Substitutions in a minibinder against a DUF1450 domain-containing protein

The target is a DUF1450 domain-containing protein from Bacillales.

Target sequence: MSLGLVVVEVCTRNSIATLPLEDLEDEFPEVAVMRTDCLTMCNMCRAVPYVMVGNKRVYAKTMDQCLELAKEAIAEEIKAFWEA

Starting binder sequence: SSSDEIERYEKFIKRAIAVLDKFESRGKMDDEDIEEWKELKKEAKKALEKGDEEVEKILDKLAKFYKKVKKKIRS

Modelled complex:
């Protein structure tokens, strides 16, 4: 399907933005990755790697851990969409 | 059945509206796209209220608009 079901939002000022996060769209065709200058999460932008998956905050101590949790959140959202 | 198919299209339309509203709220649409989205969203909500055969046509319009906006985000 060429229509995104899950939006992954990335703060351009967060450390995780250095990863090639758009590759998530290749792994999950249902995903749209959107980079934004400010997600109004200023306390988190400087503290920990994080992304938004849908409306859920996903964060961890390291970028690799955060990405792993993001993939889990993506899979959960896709499953929830089909089960609803 | 056609009832199940219409419900499936309605689910996709509702999700598409949420996704495109987020694109708009994050400043990913230029002025022309914002105006187009306003009219398309109104059309989509009418189709959802009626629950008729127009849902397939509206979903196609939403998918085309989504592709246009997403392409601009990547450019």
């Amino acid at each position: 399907m060429s229509l995104g079901l899950v939006v992954v939002e990335v703060c351009t000022r967060n450390s995780i933005a250095t990863l090639p996060l758009e590759d998530l769209e290749d792994e999950f065709p249902e995903v749209a990755v959107m980079r934004t200058d400010c997600l109004t999460m200023c306390n988190m932008c400087r503290a920990v790697p994080y992304v938004m998956v849908g409306n859920k905050r996903v964060y961890a101590k390291t970028m690799d851990q955060c990405l792993e949790l993001a993939k889990e959140a993506i899979a959960e959202e896709i499953k929830a969409f089909w089960e609803a | 059945s056609s009832s199940d198919e219409i419900e499936r299209y309605e689910k996709f339309i509702k999700r598409a509206i949420a996704v495109l509203d987020k694109f708009e709220s994050r400043g990913k649409m230029d002025d022309e796209d914002i105006e187009e989205w306003k009219e398309l969203k109104k059309e989509a909500k009418k189709a959802l209220e009626k629950g008729d055969e127009e849902v397939e046509k509206i979903l196609d319009k939403l998918a085309k608009f989504y592709k246009k906006v997403k392409k601009k985000i990547r450019s």

All structures described here, and all gains, losses and ties in binding, are computed estimates rather than measurements.

With methionine in place of the binder's Ile73, predicted affinity increases. Ile73, in helix 3, has no lasting contact with the target, whereas methionine lies against the target's Met34. The longer, flexible side chain probably reaches a nonpolar surface that the branched isoleucine cannot. This substitution is carried forward.

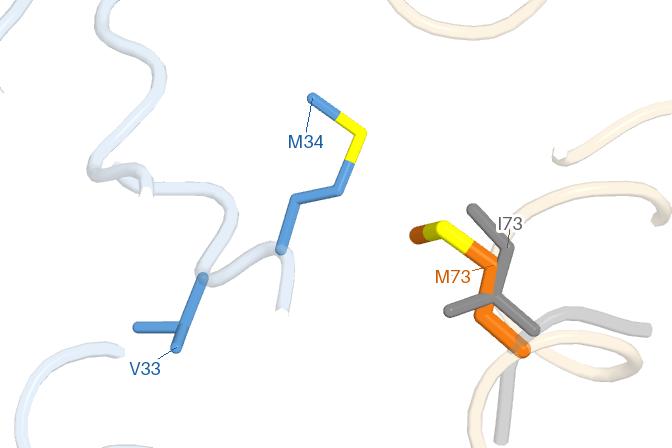
Methionine (orange) in place of the binder's Ile73 (gray), with the target's Val33 and Met34 in blue. Throughout, dashed lines are the polar contacts of just the one model drawn; some don't hold up in repeat predictions, and the text doesn't count them.

When introduced into this binder, tyrosine in place of Phe12 has essentially no effect on predicted binding. From helix 1, Phe12 rests against the target's Leu5, Phe81 and Trp82. Tyrosine keeps Leu5 and Trp82 but loses Phe81, which suggests that this hydrophobic patch tolerates an added hydroxyl and a somewhat different fit. The best design so far keeps Phe12.

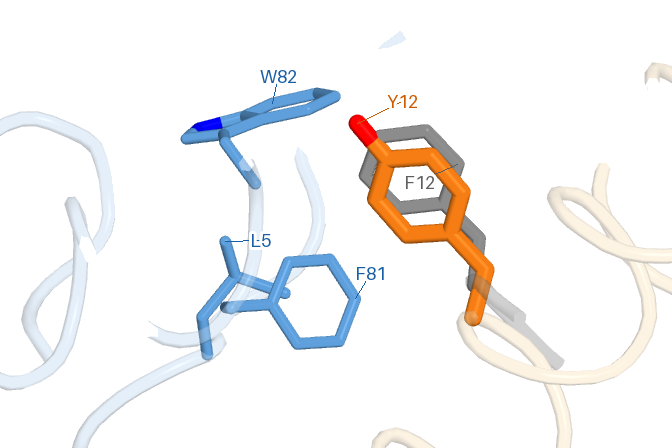
Tyrosine in place of Phe12, with the target's Leu5, Phe81 and Trp82.

In the variant with histidine in place of Phe23, the modelled bond with the target is far weaker than in the best design so far. Phe23, in helix 1, meets the target's Ala32 and Met34. With histidine, the binder cannot be placed reliably on the target, so there are no new contacts to interpret. A smaller, more polar ring is plausibly a poor match for this nonpolar surface. Phe23 stays.

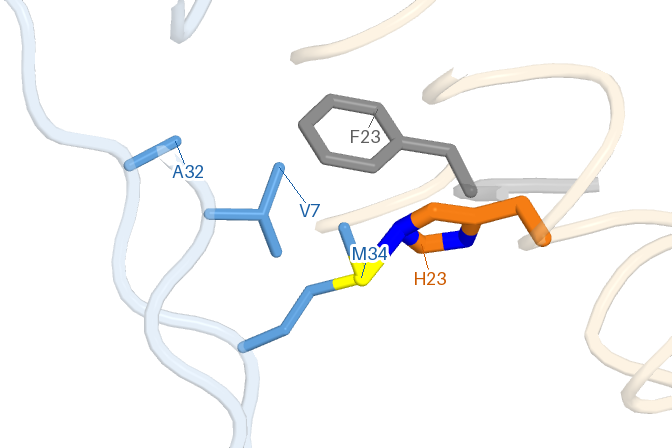
Histidine in place of Phe23, with the target's Val7, Ala32 and Met34.

As a result of putting isoleucine in place of Arg8, computed affinity increases. Arg8, in helix 1, leans on the target's Trp82, while isoleucine makes no persistent contact with the target, so the contacts do not explain the gain. Ile8 joins Met73 in the best design so far.

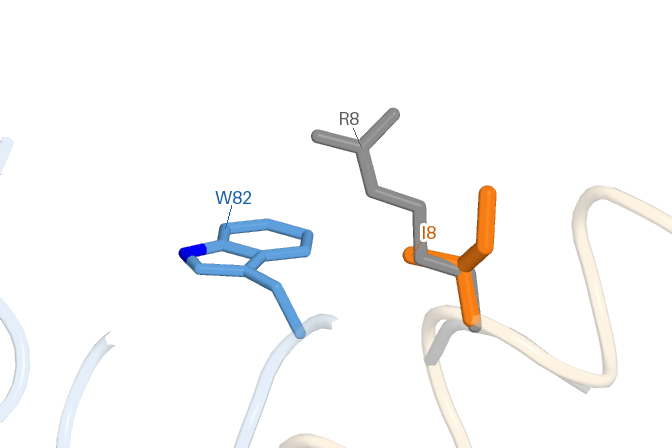
Isoleucine in place of Arg8, with the target's Trp82.

Introducing methionine in place of the new Ile8 leaves predicted binding about the same. Methionine reaches the target's Trp82, restoring a contact that arginine makes and isoleucine lacks. Taken together, these side chains suggest that touching Trp82 from this position counts for little. Ile8 is retained.

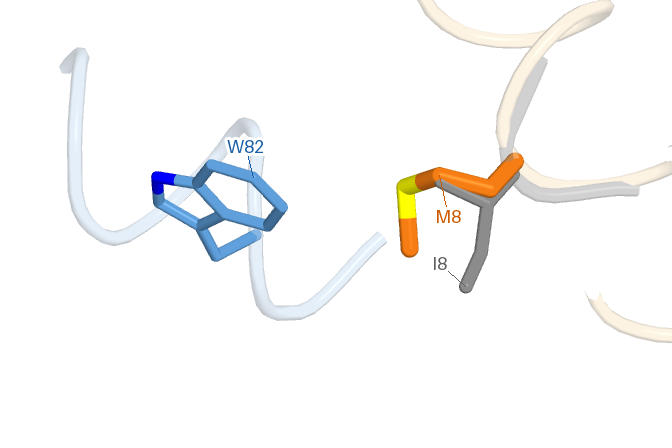
Methionine in place of Ile8, with the target's Trp82.

The variant with proline in place of Arg26 is predicted to bind far more weakly than the best design so far. Arg26, near the end of helix 1, forms a salt bridge with the target's Glu9 and lies along its Met34. The proline variant has no dependable bound arrangement. Proline removes the positive charge and lacks the backbone amide hydrogen used in a helix, so both lost pairing and local distortion could contribute. Arg26 stays.

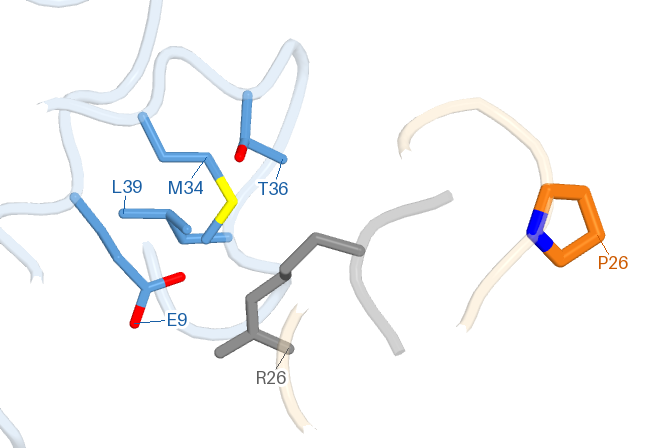
Proline in place of Arg26, overlaid on the earlier design's pose, with the target's Glu9, Met34, Thr36 and Leu39.

With alanine in place of Val55, predicted affinity holds. Neither side chain at this helix 3 position is in regular contact with the target, which probably explains why trimming it matters so little. Elsewhere, the binder's Arg74 picks up a contact with the target's Glu22, without evident benefit. Val55 is kept.

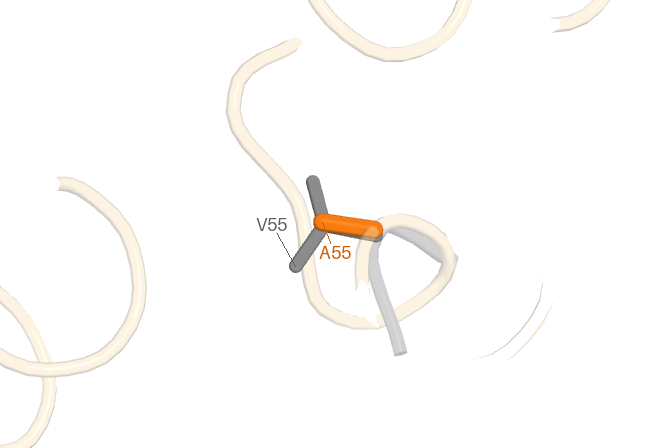
Alanine in place of Val55, with no target residue near enough to be drawn.

When introduced into the binder, leucine in place of Arg26 severely impairs predicted binding. Leucine touches the target's Glu9, Met34 and Thr36, but cannot form arginine's salt bridge with Glu9. The binder's Lys22 also loses its contact with the target's Met34 and its hydrogen bond to the target's Gly54 backbone, while the binder's Lys70 gains a contact with the target's Ala32. Leucine suits a helix well, so the loss it shares with proline points to the missing charge as a likely cause. Nonpolar contact apparently cannot make up for it, and Arg26 remains.

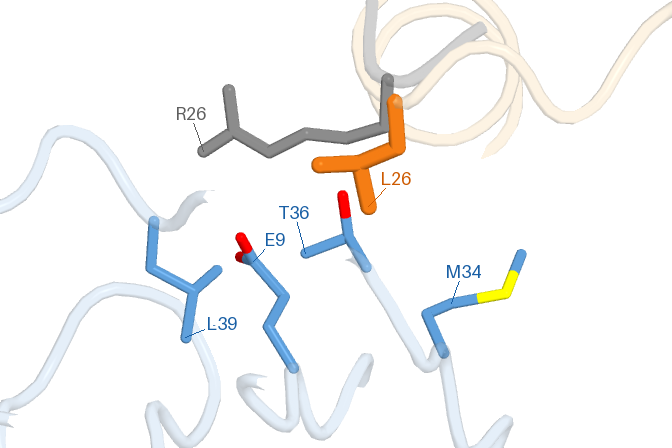
Leucine in place of Arg26, with the target's Glu9, Met34, Thr36 and Leu39.

In the variant with leucine in place of Tyr66, the computed bond with the target is much weaker than in the best design so far. Tyr66, in helix 3, covers Leu3 and Gly4 in the target's N-terminal loop and hydrogen bonds to the Gly4 backbone. Leucine only grazes Gly4, and the binder's Ala16 loses its contact with the target's Leu3. New contacts from the binder's Phe23, Lys70 and Arg74, to the target's Val7, Ala32 and Glu22 respectively, do not compensate. A flat ring probably fits against the backbone exposed at a glycine better than a shorter, branched side chain does. Tyr66 stays.

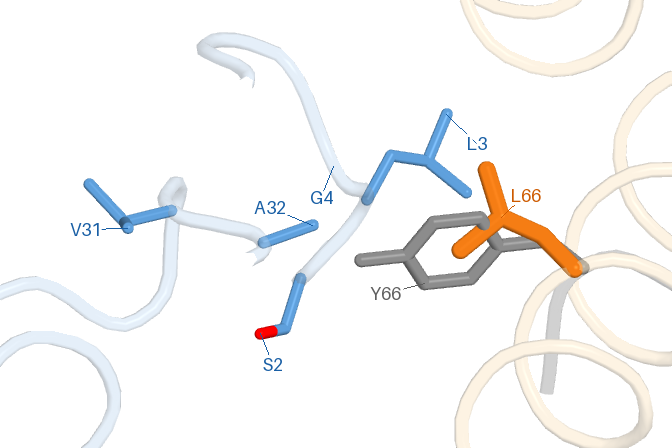
Leucine in place of Tyr66, with the target's Ser2, Leu3, Gly4, Val31 and Ala32.

With phenylalanine in place of Leu59, modelled affinity is about unchanged. Leu59, in helix 3, only brushes the target's Leu3, and the larger ring makes fuller contact with it. The binder's Ala63 also meets that leucine, and its Phe23 meets the target's Val7. Additional nonpolar contact around the target's Leu3 seems to bring no advantage, and Leu59 is retained.

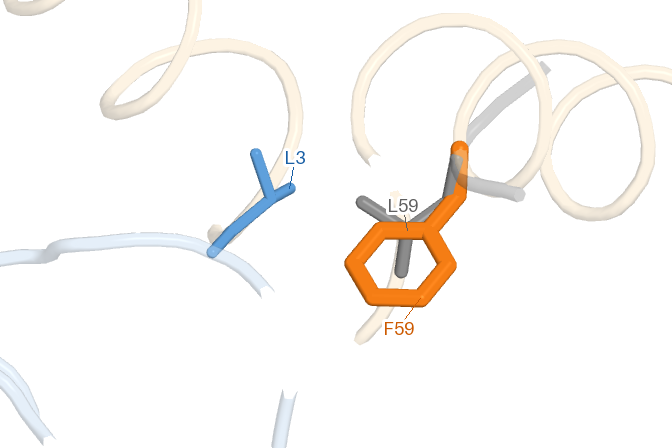
Phenylalanine in place of Leu59, with the target's Leu3.

Introducing serine in place of Ala16 has no appreciable effect on predicted binding. Ala16, in helix 1, sits against the target's Leu3, which the more polar serine hardly reaches. The binder's Leu59 and Ala63 now contact that leucine instead, and may offset the loss. The best design so far keeps Ala16.

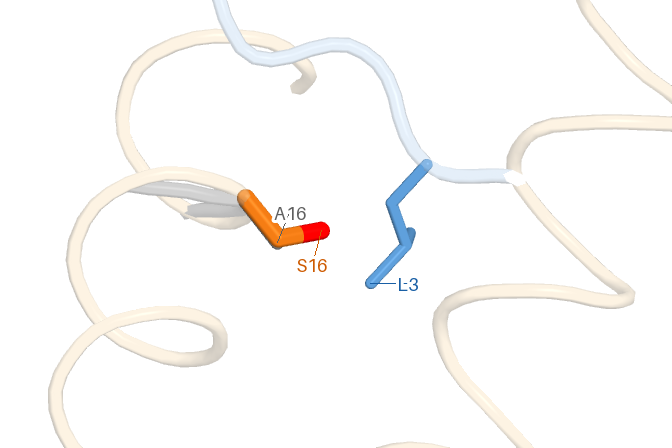
Serine in place of Ala16, with the target's Leu3.

The variant with asparagine in place of Lys22 is expected to hold the target far more weakly than the best design so far. From helix 1, Lys22 runs along the target's Val7, Glu9 and Met34, forms a salt bridge with Glu9, and hydrogen bonds to the target's Asn55 and Gly54 backbone. With asparagine, no trustworthy placement of the binder emerges. Lysine combines a long nonpolar stem with a charged tip, and a short, neutral amide probably replaces neither. Lys22 stays.

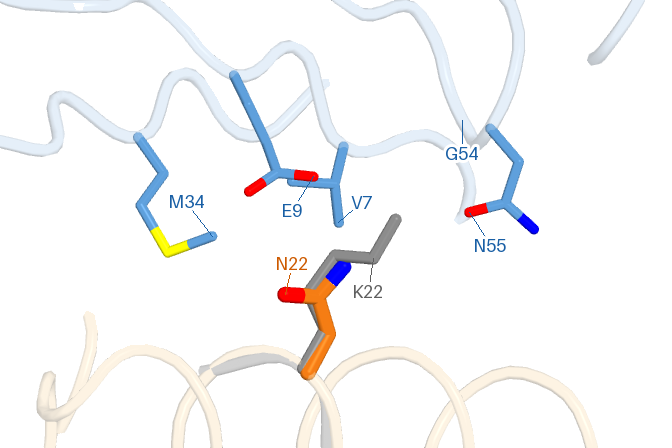
Asparagine in place of Lys22, overlaid on the earlier design's pose, with the target's Val7, Glu9, Met34, Gly54 and Asn55.

As a result of putting tryptophan in place of Phe23, predicted affinity falls sharply. In the best design so far, Phe23 rests on the target's Met34. Tryptophan does too, and the binder's Ala63 gains a contact with the target's Leu3, so the contacts alone do not account for the drop. Since histidine also fares badly, the site may need a ring of phenylalanine's size with no polar nitrogen. Phe23 is kept.

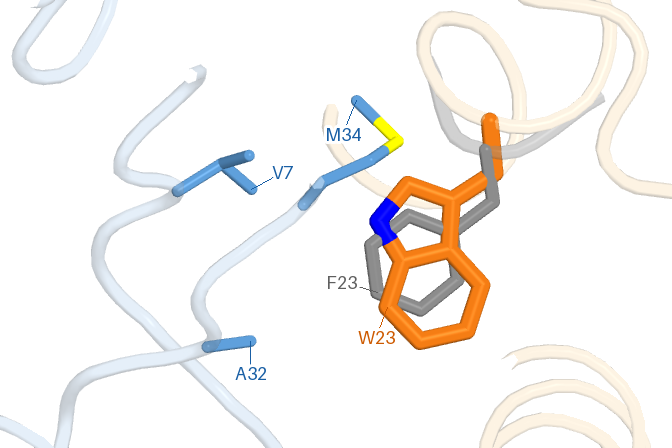
Tryptophan in place of Phe23, with the target's Val7, Ala32 and Met34.

When introduced into this binder, tyrosine in place of Leu62 impairs computed binding. Leu62, in helix 3, has no sustained contact with the target. Tyrosine just skims the target's Leu3, and the binder's Arg74 gains a contact with the target's Glu22. Neither change explains the decline, although a bulky ring with a hydroxyl might disturb the binder's own packing. Leu62 remains.

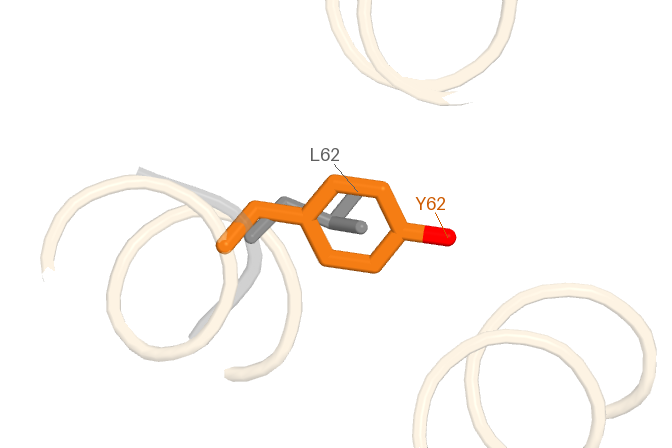
Tyrosine in place of Leu62, with no target residue near enough to be drawn.

In the variant with phenylalanine in place of Tyr66, the predicted bond with the target is about as strong as in the best design so far. Phenylalanine gives up the hydrogen bond to the target's Gly4 backbone, but still covers the target's Leu3 and Gly4 and also reaches its Ala32. The binder's Leu59 and Ala63 close in on the target's Leu3, and its Phe23 on the target's Val7. Set beside the leucine variant, this suggests that the ring at position 66 matters more than the hydroxyl. Tyr66 is retained.

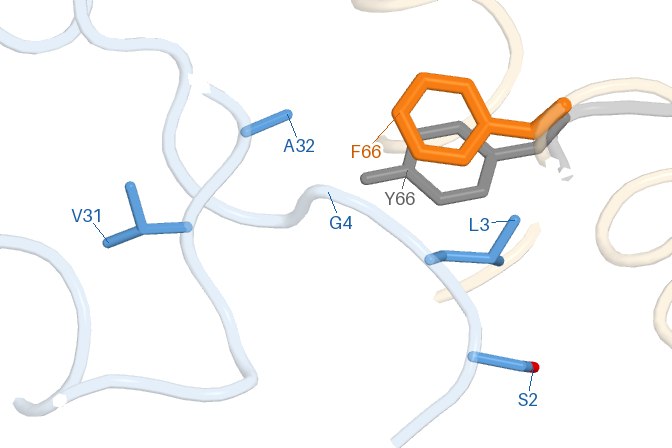
Phenylalanine in place of Tyr66, with the target's Ser2, Leu3, Gly4, Val31 and Ala32.

With tryptophan in place of Tyr66, modelled affinity decreases. Tryptophan spreads beyond the target's Leu3 and Gly4 to its Ser2 and Ala32, and lacks the hydrogen bond to Gly4. Phenylalanine loses that bond without penalty, so the size or shape of the double ring is the likelier cause. The loss is smaller than with leucine, consistent with a preference for an aromatic face here. Tyr66 stays.

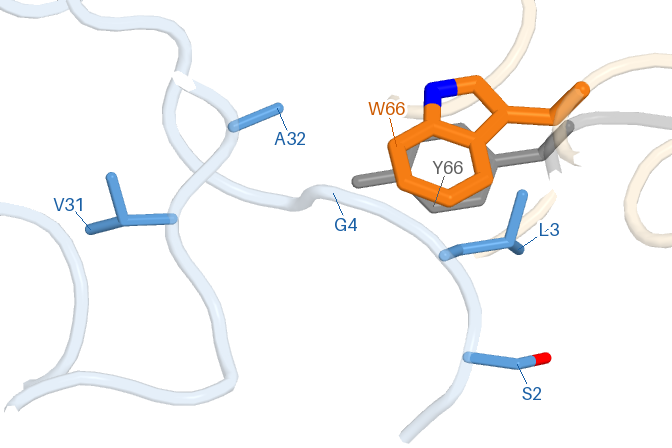
Tryptophan in place of Tyr66, with the target's Ser2, Leu3, Gly4, Val31 and Ala32.

Introducing glutamine in place of Phe12 makes little difference to predicted binding. Glutamine stays against the target's Phe81 and Trp82 but loses its Leu5. Elsewhere, the binder's Leu59 and Ala63 meet the target's Leu3, its Lys70 settles against the target's Glu25, and its Tyr66 loses the hydrogen bond to the target's Gly4. As both tyrosine and glutamine are tolerated, position 12 appears to accept polar groups and not to require a ring. Phe12 is kept.

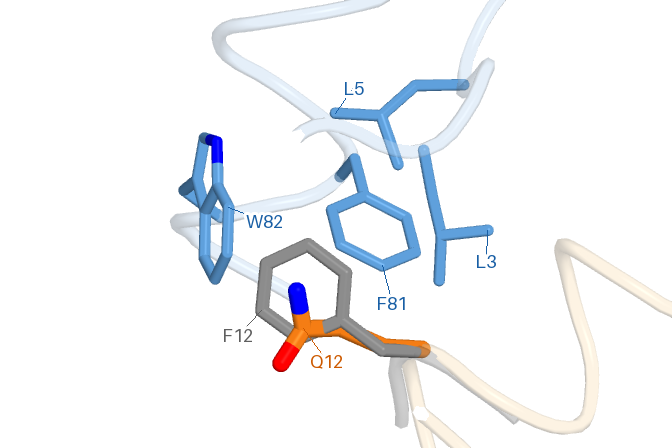
Glutamine in place of Phe12, with the target's Leu3, Leu5, Phe81 and Trp82.

The variant with methionine in place of Lys28 is predicted to bind about as strongly as the best design so far. Lys28, in the loop after helix 1, touches the target's Met34 and hydrogen bonds to the backbone of its Arg35. Methionine preserves only the Met34 contact. The hydrogen bond therefore seems dispensable, perhaps because water can satisfy the same groups, although the binder's Arg74 also gains a contact with the target's Glu22. Lys28 remains.

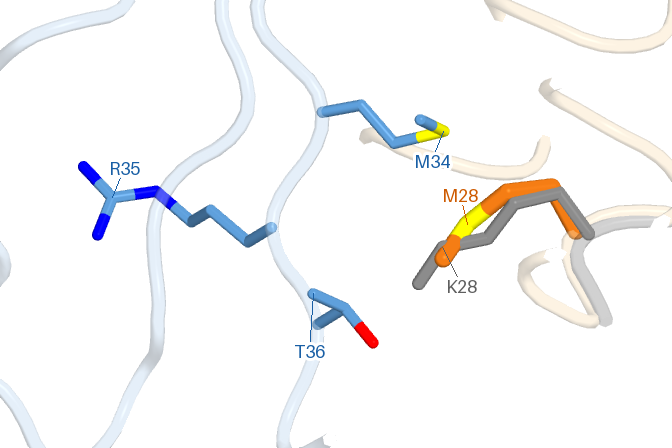
Methionine in place of Lys28, with the target's Met34, Arg35 and Thr36.

With isoleucine in place of Lys67, computed affinity holds. Lys67, in helix 3, hydrogen bonds to the target's Ser2 in the starting design, but has only a glancing contact with it in the best design so far. Isoleucine makes no consistent contact with the target, and there is probably little here to lose. Lys67 stays.

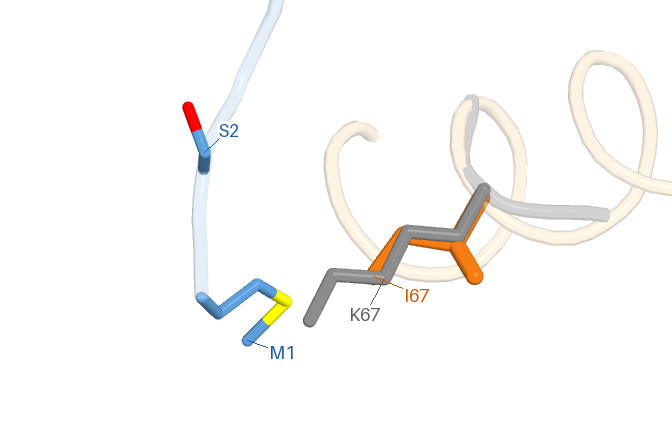
Isoleucine in place of Lys67, with the target's Met1 and Ser2.

The best design overall carries isoleucine in place of Arg8 and methionine in place of Ile73. It is predicted to bind better than the starting design, and its interface is modelled with confidence.

Final binder sequence: SSSDEIEIYEKFIKRAIAVLDKFESRGKMDDEDIEEWKELKKEAKKALEKGDEEVEKILDKLAKFYKKVKKKMRS

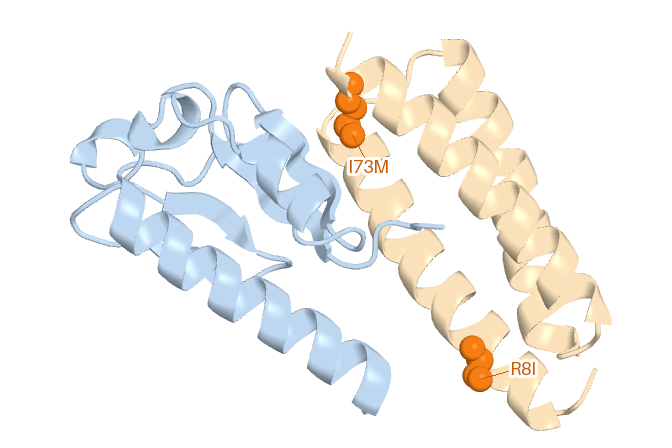
The whole final complex, with the target in pale blue, the binder in pale orange and the binder's substituted side chains, Ile8 and Met73, as orange spheres.

The predictions favor a binder that covers the target's strand surface around Val7 and Met34 while pairing with its Glu9. On the binder, that calls for long, positively charged side chains at positions 22 and 26, phenylalanine at 23, and a flexible nonpolar side chain such as methionine at 73. Against the target's Leu3 and Gly4, they favor a single aromatic ring at binder position 66, either tyrosine or phenylalanine. At position 8, isoleucine or methionine is preferred to arginine, for reasons the contacts leave open. The final model also has the binder's Lys11 and Arg15 hydrogen bonding to the target's backbone, and its Lys70 and Arg74 forming salt bridges with the target's Glu25, though no variant tests these positions.

Binder positions 12, 16, 28, 55, 59 and 67 accept the substitutions tried without predicted gain, and added contact alone is a poor guide to improvement. The predictions argue against shorter, uncharged residues at 22 or 26, histidine or tryptophan at 23, leucine or tryptophan at 66, and tyrosine at 62.